The surface covered by the binder, an antibody Fv, was made of helices and a short connecting loop in an ANTAR domain-containing protein from Streptomyces. It offered a cluster of nonpolar and aromatic side chains, several glutamines, an arginine and a glutamate.

Target: MPIDAAAHFPIERQYVAIERDDLLKKIAGLEKEVGQLRQALVSHAVIDQAIGMVITHGRLLPDQGWDVLRTVSQNTNTKVRLIAEQIVQWPYSGRLPQDIQQALEAALARA

Starting design: VH: QITLKESGPTLVKPTQTLTLTCTVSGFSLTLYHVHWIRQPPGKALEWLGVIVMPGNTKYNAAFMSRLTITKDNSKNQVVLTMNNMDPVDTATYYCARNEGFLPTLAYWGQGTLVTVSS VL: DIQMTQSPSSLSASVGDRVTITCKASQDIRSWFAWYQQKPGKAPKLLIYDASKRYTGVPDRFSGSGYGTDFTFTISSLQPEDIATYFCQQQKEDPETFGQGTKLEIK

Here is the predicted structure of the unmutated complex.
């Protein structure tokens, strides 16, 4: 009887192990959420930079810049973030992908 | 009004270094790319290189070893330096600017003829 | 490097004629392509960009077409002021390269 009781893990150790496993799961979830929030901040910054480029060259208001990017995205079936990345690279490269360049020119002409 | 104007010596001796200045007006060098192009008498235009908005450069490999392009955004100046000039480098030299997000050269300077001879 | 070959090298036509100039690229350049007009002693003037689009202020008698390697420039009704040399240019990759030019004269 006492030997069987000594072979069992104390209930307190089981609660600590379960509580530790729950905390590790929460930490992993929070780390994932932080990573997702950081990625969203980077994505918004790139889009804002592209808007700045577009409105400067197009002599547009900021709201018009977003509308231009959205129109280019729709007409190229390409995510706005990818278009923004190309626009931000344009000061260094001097060339946009041709479908994006053509859609951007058309959108700026209508604005 | 957008303008570009090339200035510098019109006569250079072989082995000397050519320095040309492109002075721009009506736009900011922080917003546009500026190219250098030359045209030997009676021949096709030759692209020399470009200085992009951040100040990075891309050169035609045929001239890369002796070609430098720099700019001063506050002075509205883009400078071409070409070392070890030879009579075959006799040409009209142009600077030109792109249009919007296009790589196309919409605005050109009047050009300056540089003659390389003894 | 991408070579640009123009045809013809010179051309003589009458006022009112339809004029056609061709340019061939040694590689596929899609529509990374422009046409320029150059009068004696002057810098080139942009006429056509993106292979087919007229630049601002360019008269509608000037047009361009093509994609890939074969490009055509047309003046629908030649005017006296159109005497010039016409150049094509590829813009797909560095070094950007130009055709050797077509000298256009009026009979």
């Amino acid at each position: 009887m006492p030997i069987d009781a000594a072979a069992h893990f104390p209930i307190e150790r089981q609660y600590v192990a379960i509580e530790r496993d729950d905390l590790l799961k929460k930490i992993a979830g929070l780390e994932k959420e932080v990573g997702q929030l950081r990625q969203a901040l980077v994505s918004h910054a790139v889009i804002d930079q592209a808007i700045g480029m577009v409105i400067t060259h197009g002599r547009l208001l900021p709201d018009q810049g977003w509308d231009v990017l959205r129109t280019v995205s729709q007409n190229t079936n390409t995510k706005v973030r990818l278009i923004a990345e190309q626009i931000v690279q344009w000061p260094y490269s001097g060339r946009l992908p041709q479908d994006i360049q053509q859609a951007l020119e058309a959108a700026l002409a209508r604005a | 009004q957008i303008t570009l104007k090339e200035s510098g010596p019109t006569l250079v001796k072989p082995t000397q270094t050519l320095t040309l200045t492109c002075t721009v007006s009506g736009f900011s060098l922080t917003l546009y790319h500026v190219h250098w192009i030359r045209q030997p008498p009676g021949k096709a235009l030759e692209w020399l290189g470009v200085i992009v908005m951040p100040g990075n450069t891309k050169y035609n490999a045929a001239f890369m070893s002796r070609l430098t392009i720099t700019k001063d955004n506050s002075k509205n100046q883009v400078v071409l330096t070409m070392n070890n000039m030879d009579p075959v480098d006799t040409a009209t030299y142009y600077c030109a600017r792109n249009e919007g997000f296009l790589p196309t050269l919409a605005y050109w300077g009047q050009g300056t003829l540089v003659t390389v001879s003894s | 490097d991408i070579q640009m070959t123009q045809s013809p090298s010179s051309l003589s036509a009458s006022v009112g004629d339809r004029v056609t100039i061709t340019c061939k690229a040694s590689q596929d350049i899609r529509s990374w392509f422009a046409w320029y007009q150059q009068k004696p002693g002057k810098a080139p003037k942009l006429l056509i960009y993106d292979a087919s689009k007229r630049y601002t202020g360019v008269p509608d008698r000037f047009s361009g077409s093509g994609y890939g390697t074969d490009f055509t420039f047309t003046i629908s009704s030649l005017q006296p002021e159109d005497i010039a040399t016409y150049f094509c240019q590829q813009q797909k990759e560095d070094p950007e390269t130009f055709g050797q030019g077509t000298k256009l004269e009026i009979k």

All structures and outcomes here were predicted by computation, not measured, and real binding may differ. Numbering is sequential along each chain; binder residues carry VH or VL, and unprefixed residues belong to the target.

At the start, VH F101 lay among M53, V54, H57, W90, L96, L104 and L108, and CDR-H2 covered W90 to S93. VL D94 and VL E96 formed salt bridges with R95, while CDR-L1 and CDR-L2 met Q98, Q102 and E105. Each round modified the best design so far, called the incumbent.

## Round 1: VL W32T

The predicted outcome of VL W32T for engagement of the target was essentially no change. Threonine rested against Q98 as tryptophan had, suggesting that this CDR-L1 contact did not require a large ring. The starting design remained the incumbent.

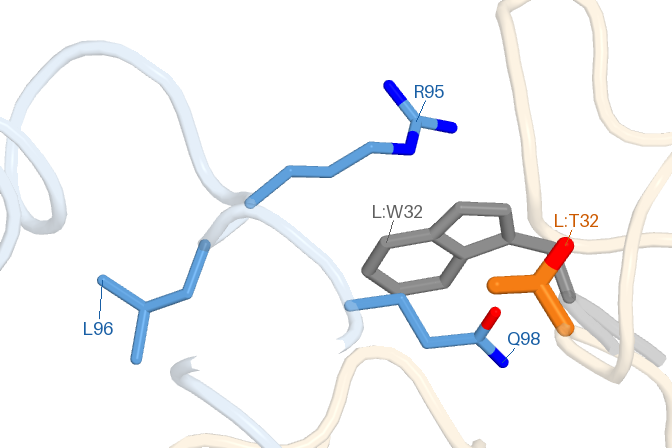
VL W32T beside R95, L96 and Q98, with the old side chain gray, the new one orange and target residues blue. The close-ups each come from a single predicted structure, whose polar contacts are dashed; the description keeps to bonds found in a majority of the models.

## Round 2: VH P103R/VL E96G

As a variant of the incumbent, VH P103R/VL E96G was a far weaker binder in prediction. It could not be placed reliably on the target. Glycine removed a CDR-L3 carboxylate paired with R95, while arginine added positive charge where a CDR-H3 proline had grazed G94 and R95. Either could have made the site less hospitable to the target's arginine.

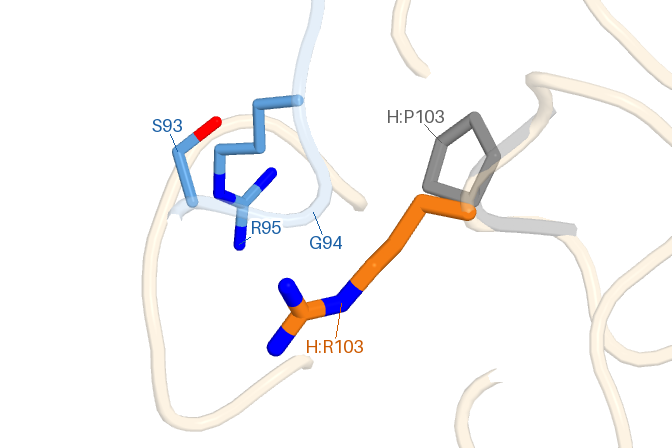
VH P103R with S93, G94 and R95.

## Round 3: VL Y49N

The modeled complex suggested that VL Y49N loosened binding. This framework tyrosine had lain against E105 and hydrogen-bonded to it, whereas asparagine, probably too short to reach, made no lasting contact. The salt bridge from VL K53 to E105 disappeared as well.

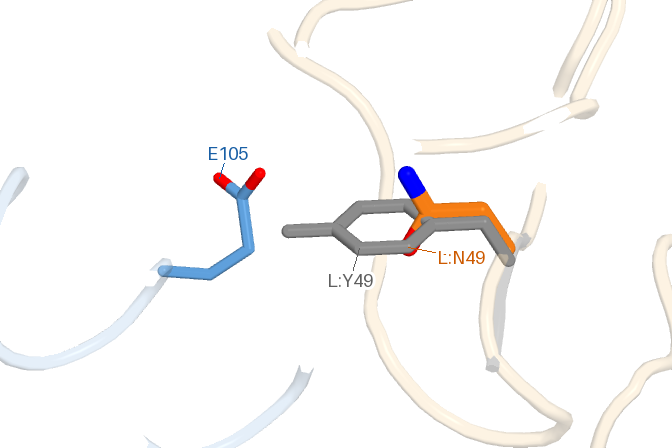
VL Y49N with E105.

## Round 4: VL D50N/K53H

When VL D50N/K53H was introduced into CDR-L2, predicted binding held steady. Asparagine hydrogen-bonded to Q101 instead of Q102 and removed a negative charge near E105, while histidine gave up the lysine's salt bridge to that glutamate. Relief of a repulsion may have offset the lost attraction. Neither substitution was kept.

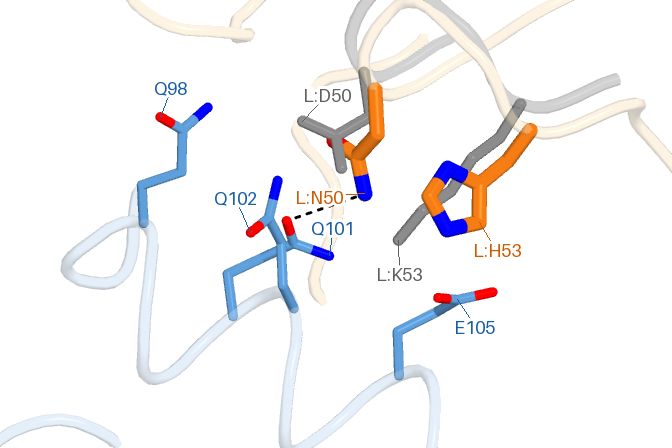
VL D50N/K53H with Q98, Q101, Q102 and E105.

## Round 5: VL W32Y/E93G

With VL W32Y/E93G applied, binding was expected to go down. Tyrosine preserved the packing against Q98 and added hydrogen bonds to the backbone of L96 and Q98, and VL position 93 only brushed R95 before and after. These contacts did not explain the loss, although glycine may have made CDR-L3 more flexible.

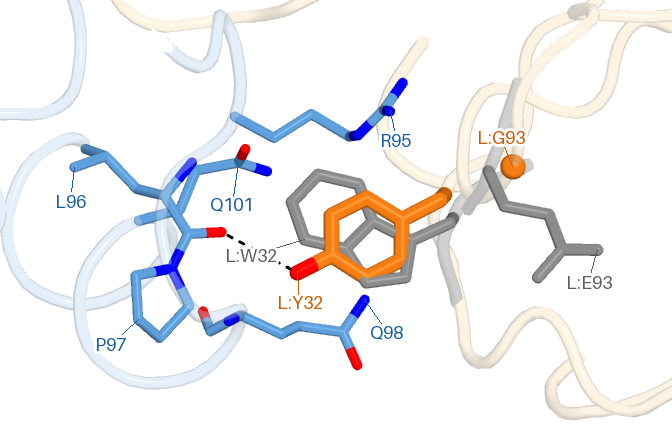
VL W32Y/E93G with R95, L96, P97 and Q98.

## Round 6: VL S31E

In silico, the affinity of the VL S31E variant declined steeply. Serine in CDR-L1 had hydrogen-bonded to Q98 and Q102; with glutamate, no dependable binding geometry emerged. A longer, charged side chain was presumably hard to accommodate where a small hydroxyl had met the two amides.

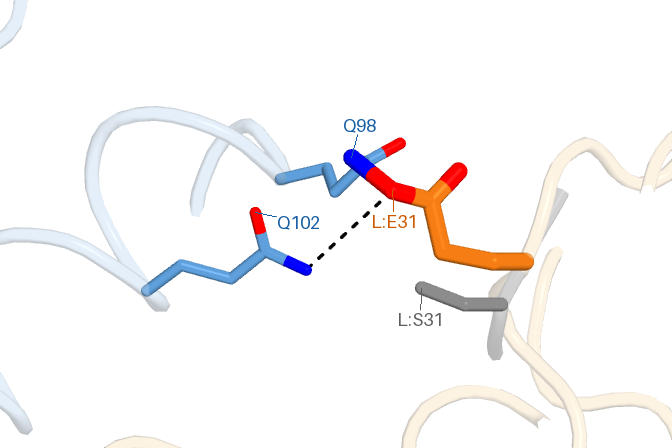
VL S31E with Q98 and Q102.

## Round 7: VH F101R/VL S31K/VL E93K

The computed outcome of VH F101R/VL S31K/VL E93K was a large loss. The variant's position on the target was uncertain. Arginine replaced the CDR-H3 ring seated in the nonpolar cluster, one lysine replaced the serine bonded to Q98 and Q102, and the other reversed a charge near R95. Each was a plausible liability, and their effects could not be separated.

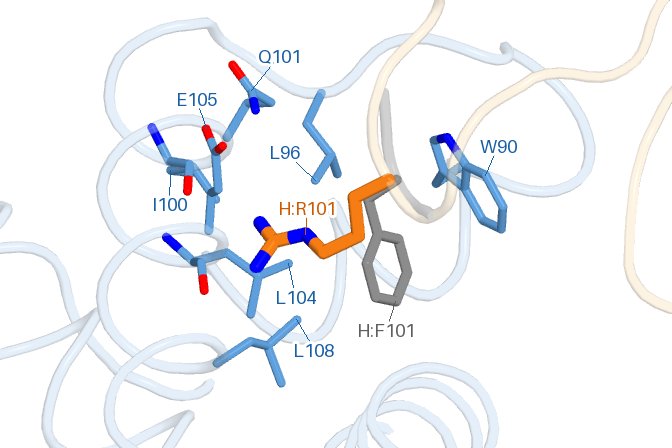
VH F101R, superimposed on the incumbent's pose, with W90, L96, L104 and L108.

## Round 8: VH H33I/P103H

VH H33I/P103H was predicted to be a weaker binder than the incumbent. Isoleucine in CDR-H1 lost the packing against P91. The new CDR-H3 histidine did more than proline had, lying against R95 and hydrogen-bonding to the G94 backbone and, through its own backbone, to Q101. However, VL Y49 let go of E105 and VH F101 lost its backbone bond to W90. The losses apparently outweighed the gains.

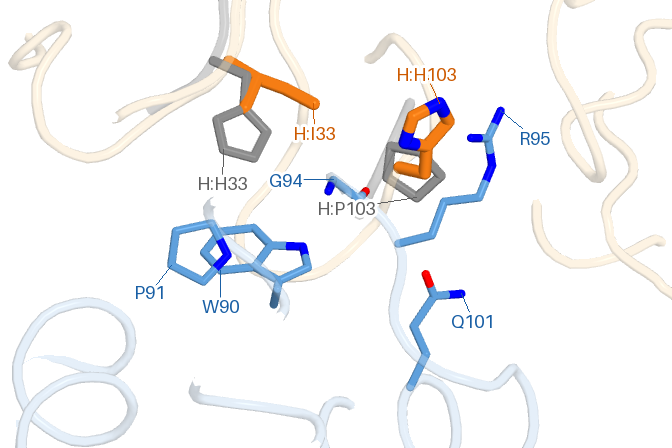
VH H33I/P103H with P91, G94, R95 and Q101.

## Round 9: VH K58H/VL D94L

Modeling suggested that VH K58H/VL D94L greatly loosened binding. No trustworthy complex was obtained. The CDR-H2 lysine had hydrogen-bonded to the S93 backbone, and the CDR-L3 aspartate had paired with R95. As in round 2, depriving R95 of an acidic partner was a likely cause, though again a second substitution clouded the inference.

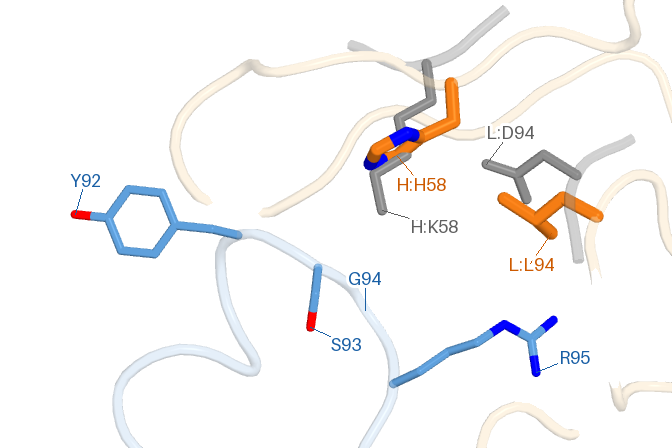
VH K58H/VL D94L with Y92, S93, G94 and R95.

## Round 10: VH P54A/VH L102V/VL Q91V

When VH P54A/VH L102V/VL Q91V was introduced, predicted binding improved, and the variant became the incumbent. Alanine in CDR-H2 stayed against Y92 and formed a backbone-to-backbone hydrogen bond with P91, plausibly using the amide hydrogen that proline lacks. VH N56 also gained a bond to the Y92 backbone. VH V102 leaned on E105 where leucine had met Q101, and VL V91 preserved a backbone bond to R95. No single substitution could be credited.

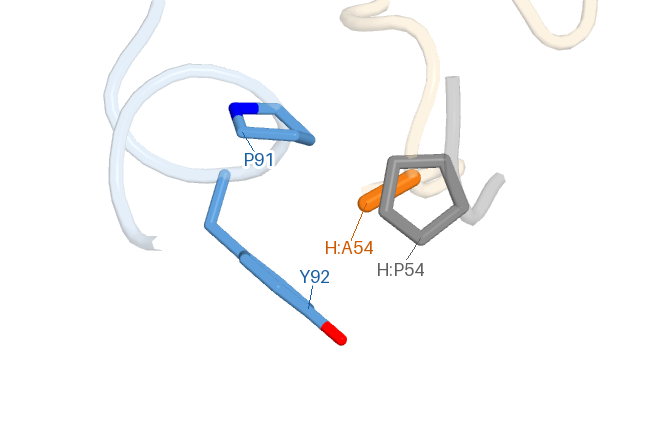
VH P54A with P91 and Y92.

## Round 11: VH M53Y/VL S31Y

With VH M53Y/VL S31Y applied to the new incumbent, binding was expected to fall sharply. Both tyrosines kept their predecessors' partners, W90 and P91 in VH and Q98 and Q102 in VL. Yet hydrogen bonds to Q98 from VL positions 30 and 31 vanished, as did the backbone bond from VH L31 to H57. The added bulk may have displaced the loops.

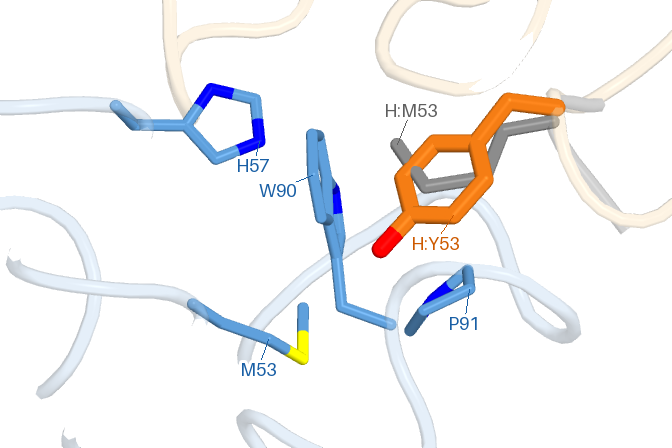
VH M53Y with the target's M53, H57, W90 and P91.

## Round 12: VH F101H

The computed affinity of the VH F101H variant dropped far below that of the incumbent. Phenylalanine had spanned the nonpolar cluster, but histidine retained only L104 from that group and otherwise touched E105. Aromaticity alone therefore seemed insufficient: this site appeared to need a hydrophobic side chain, consistent with the arginine variant of round 7.

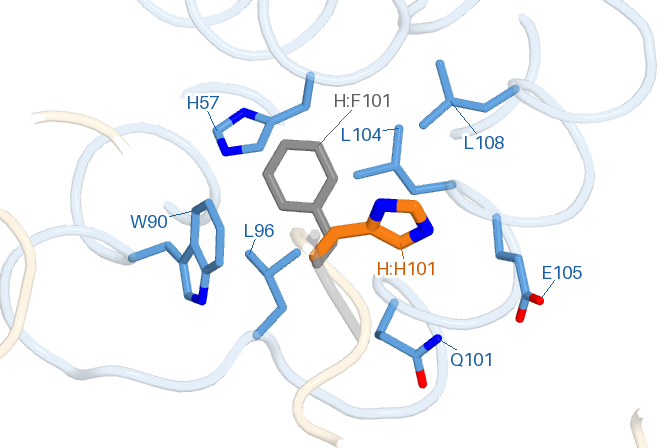
VH F101H with H57, W90, L96, L104, E105 and L108.

## Round 13: VH E99K

For predicted engagement of the target, VH E99K was an improvement. The CDR-H3 glutamate had made no persistent contact, whereas lysine formed a salt bridge with E105. VL K53 lost its own bridge to E105 and VL Y49 its packing there, so the benefit probably reflected a better-placed positive charge, removal of a negative one, or both. The substitution was carried forward.

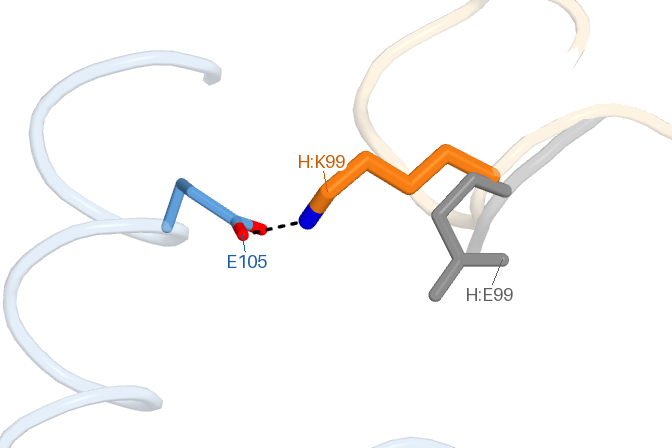
VH E99K with E105.

## Round 14: VH V52H/VL S31A

VH V52H/VL S31A was modeled as a stronger binder and replaced the incumbent. Valine in CDR-H2 had simply rested against Y92; histidine also reached S93 and hydrogen-bonded to the Y92 backbone. Nearby, VH K58 lost both its bond to S93 and its unfavorable proximity to R95. Alanine gave up the serine's side-chain bonds to Q98 and Q102 but kept the backbone bond to Q98. The hydroxyl was thus dispensable here, although neither substitution was tested alone.

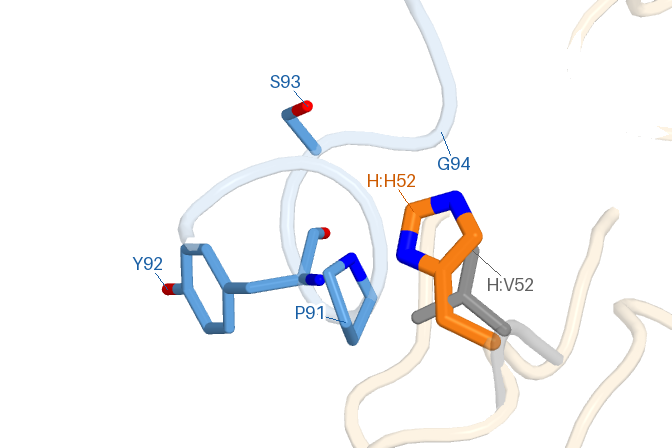
VH V52H with P91, Y92, S93 and G94.

## Round 15: VH N56Y/VL A31N

The modeled complex indicated that VH N56Y/VL A31N loosened binding considerably. Tyrosine in CDR-H2 still lay against Y92 but lost the asparagine's hydrogen bond to its backbone. VL N31 bonded to Q98 and Q102 in place of the alanine's backbone bond to Q98. Those two lost bonds may have mattered more than the new ones, or VL position 31 may again have been crowded.

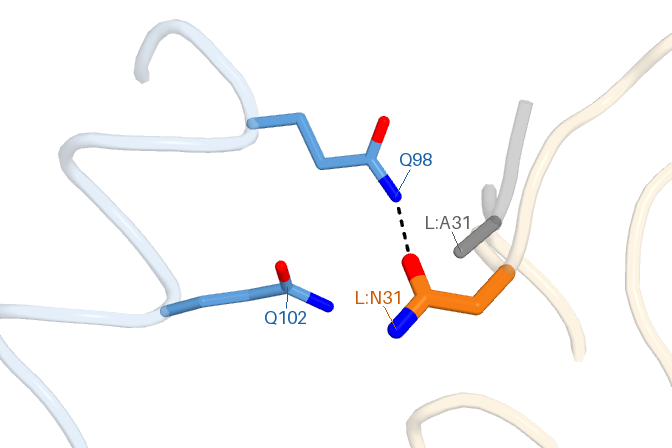
VL A31N with Q98 and Q102.

## Round 16: VH N98L/VH G100Y/VL E96T

When VH N98L/VH G100Y/VL E96T was introduced, predicted binding declined severely. Two CDR-H3 positions that had only skimmed W90 gained packing, leucine against W90 and tyrosine against L108. Threonine, however, abandoned the salt bridge to R95, and VL D50 lost its bond to Q101. The missing charge pair, or strain from replacing a loop glycine, may have outweighed the added contact.

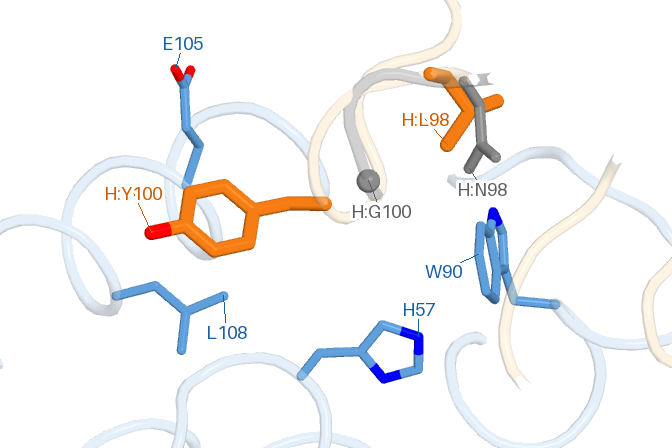
VH N98L/G100Y with H57, W90, E105 and L108.

## The final design and the target's preferences

The best design was the incumbent from round 14, carrying VH V52H/P54A/E99K/L102V and VL S31A/Q91V. Its interface was modeled with confidence, and its predicted binding was far better than that of the starting design.

Final design: VH: QITLKESGPTLVKPTQTLTLTCTVSGFSLTLYHVHWIRQPPGKALEWLGVIHMAGNTKYNAAFMSRLTITKDNSKNQVVLTMNNMDPVDTATYYCARNKGFVPTLAYWGQGTLVTVSS VL: DIQMTQSPSSLSASVGDRVTITCKASQDIRAWFAWYQQKPGKAPKLLIYDASKRYTGVPDRFSGSGYGTDFTFTISSLQPEDIATYFCQQVKEDPETFGQGTKLEIK

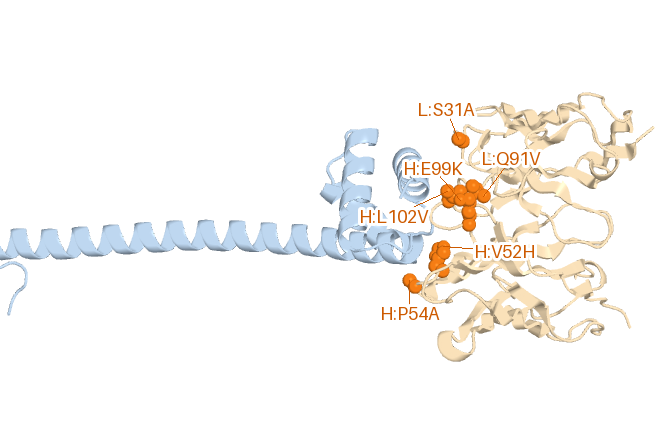
The final complex, with the target pale blue, the binder pale orange and side chains that differ from the start as orange spheres.

The predictions favored a hydrophobic ring at VH 101, set among the target's M53, H57, W90, L96, L104 and L108. Around it they favored complementary charges: lysine at VH 99 for E105, and acids at VL 94 and VL 96 for R95, although the acids were only ever removed alongside other substitutions. Tyrosine was preferred to asparagine at VL 49.

Along W90 to S93, the favored CDR-H2 combined methionine at VH 53 for packing with histidine at VH 52, alanine at VH 54 and asparagine at VH 56, each hydrogen-bonded to the target's backbone. Opposite Q98, VL 31 was best kept small, as alanine or serine, while VL 32 tolerated threonine.

The predictions argued against polar or charged residues at VH 101, larger side chains at VL 31, and stripping negative charge from around R95. Extra bulk or hydrogen bonds offered no assurance of gain, since several variants that added contacts were still predicted to bind less well.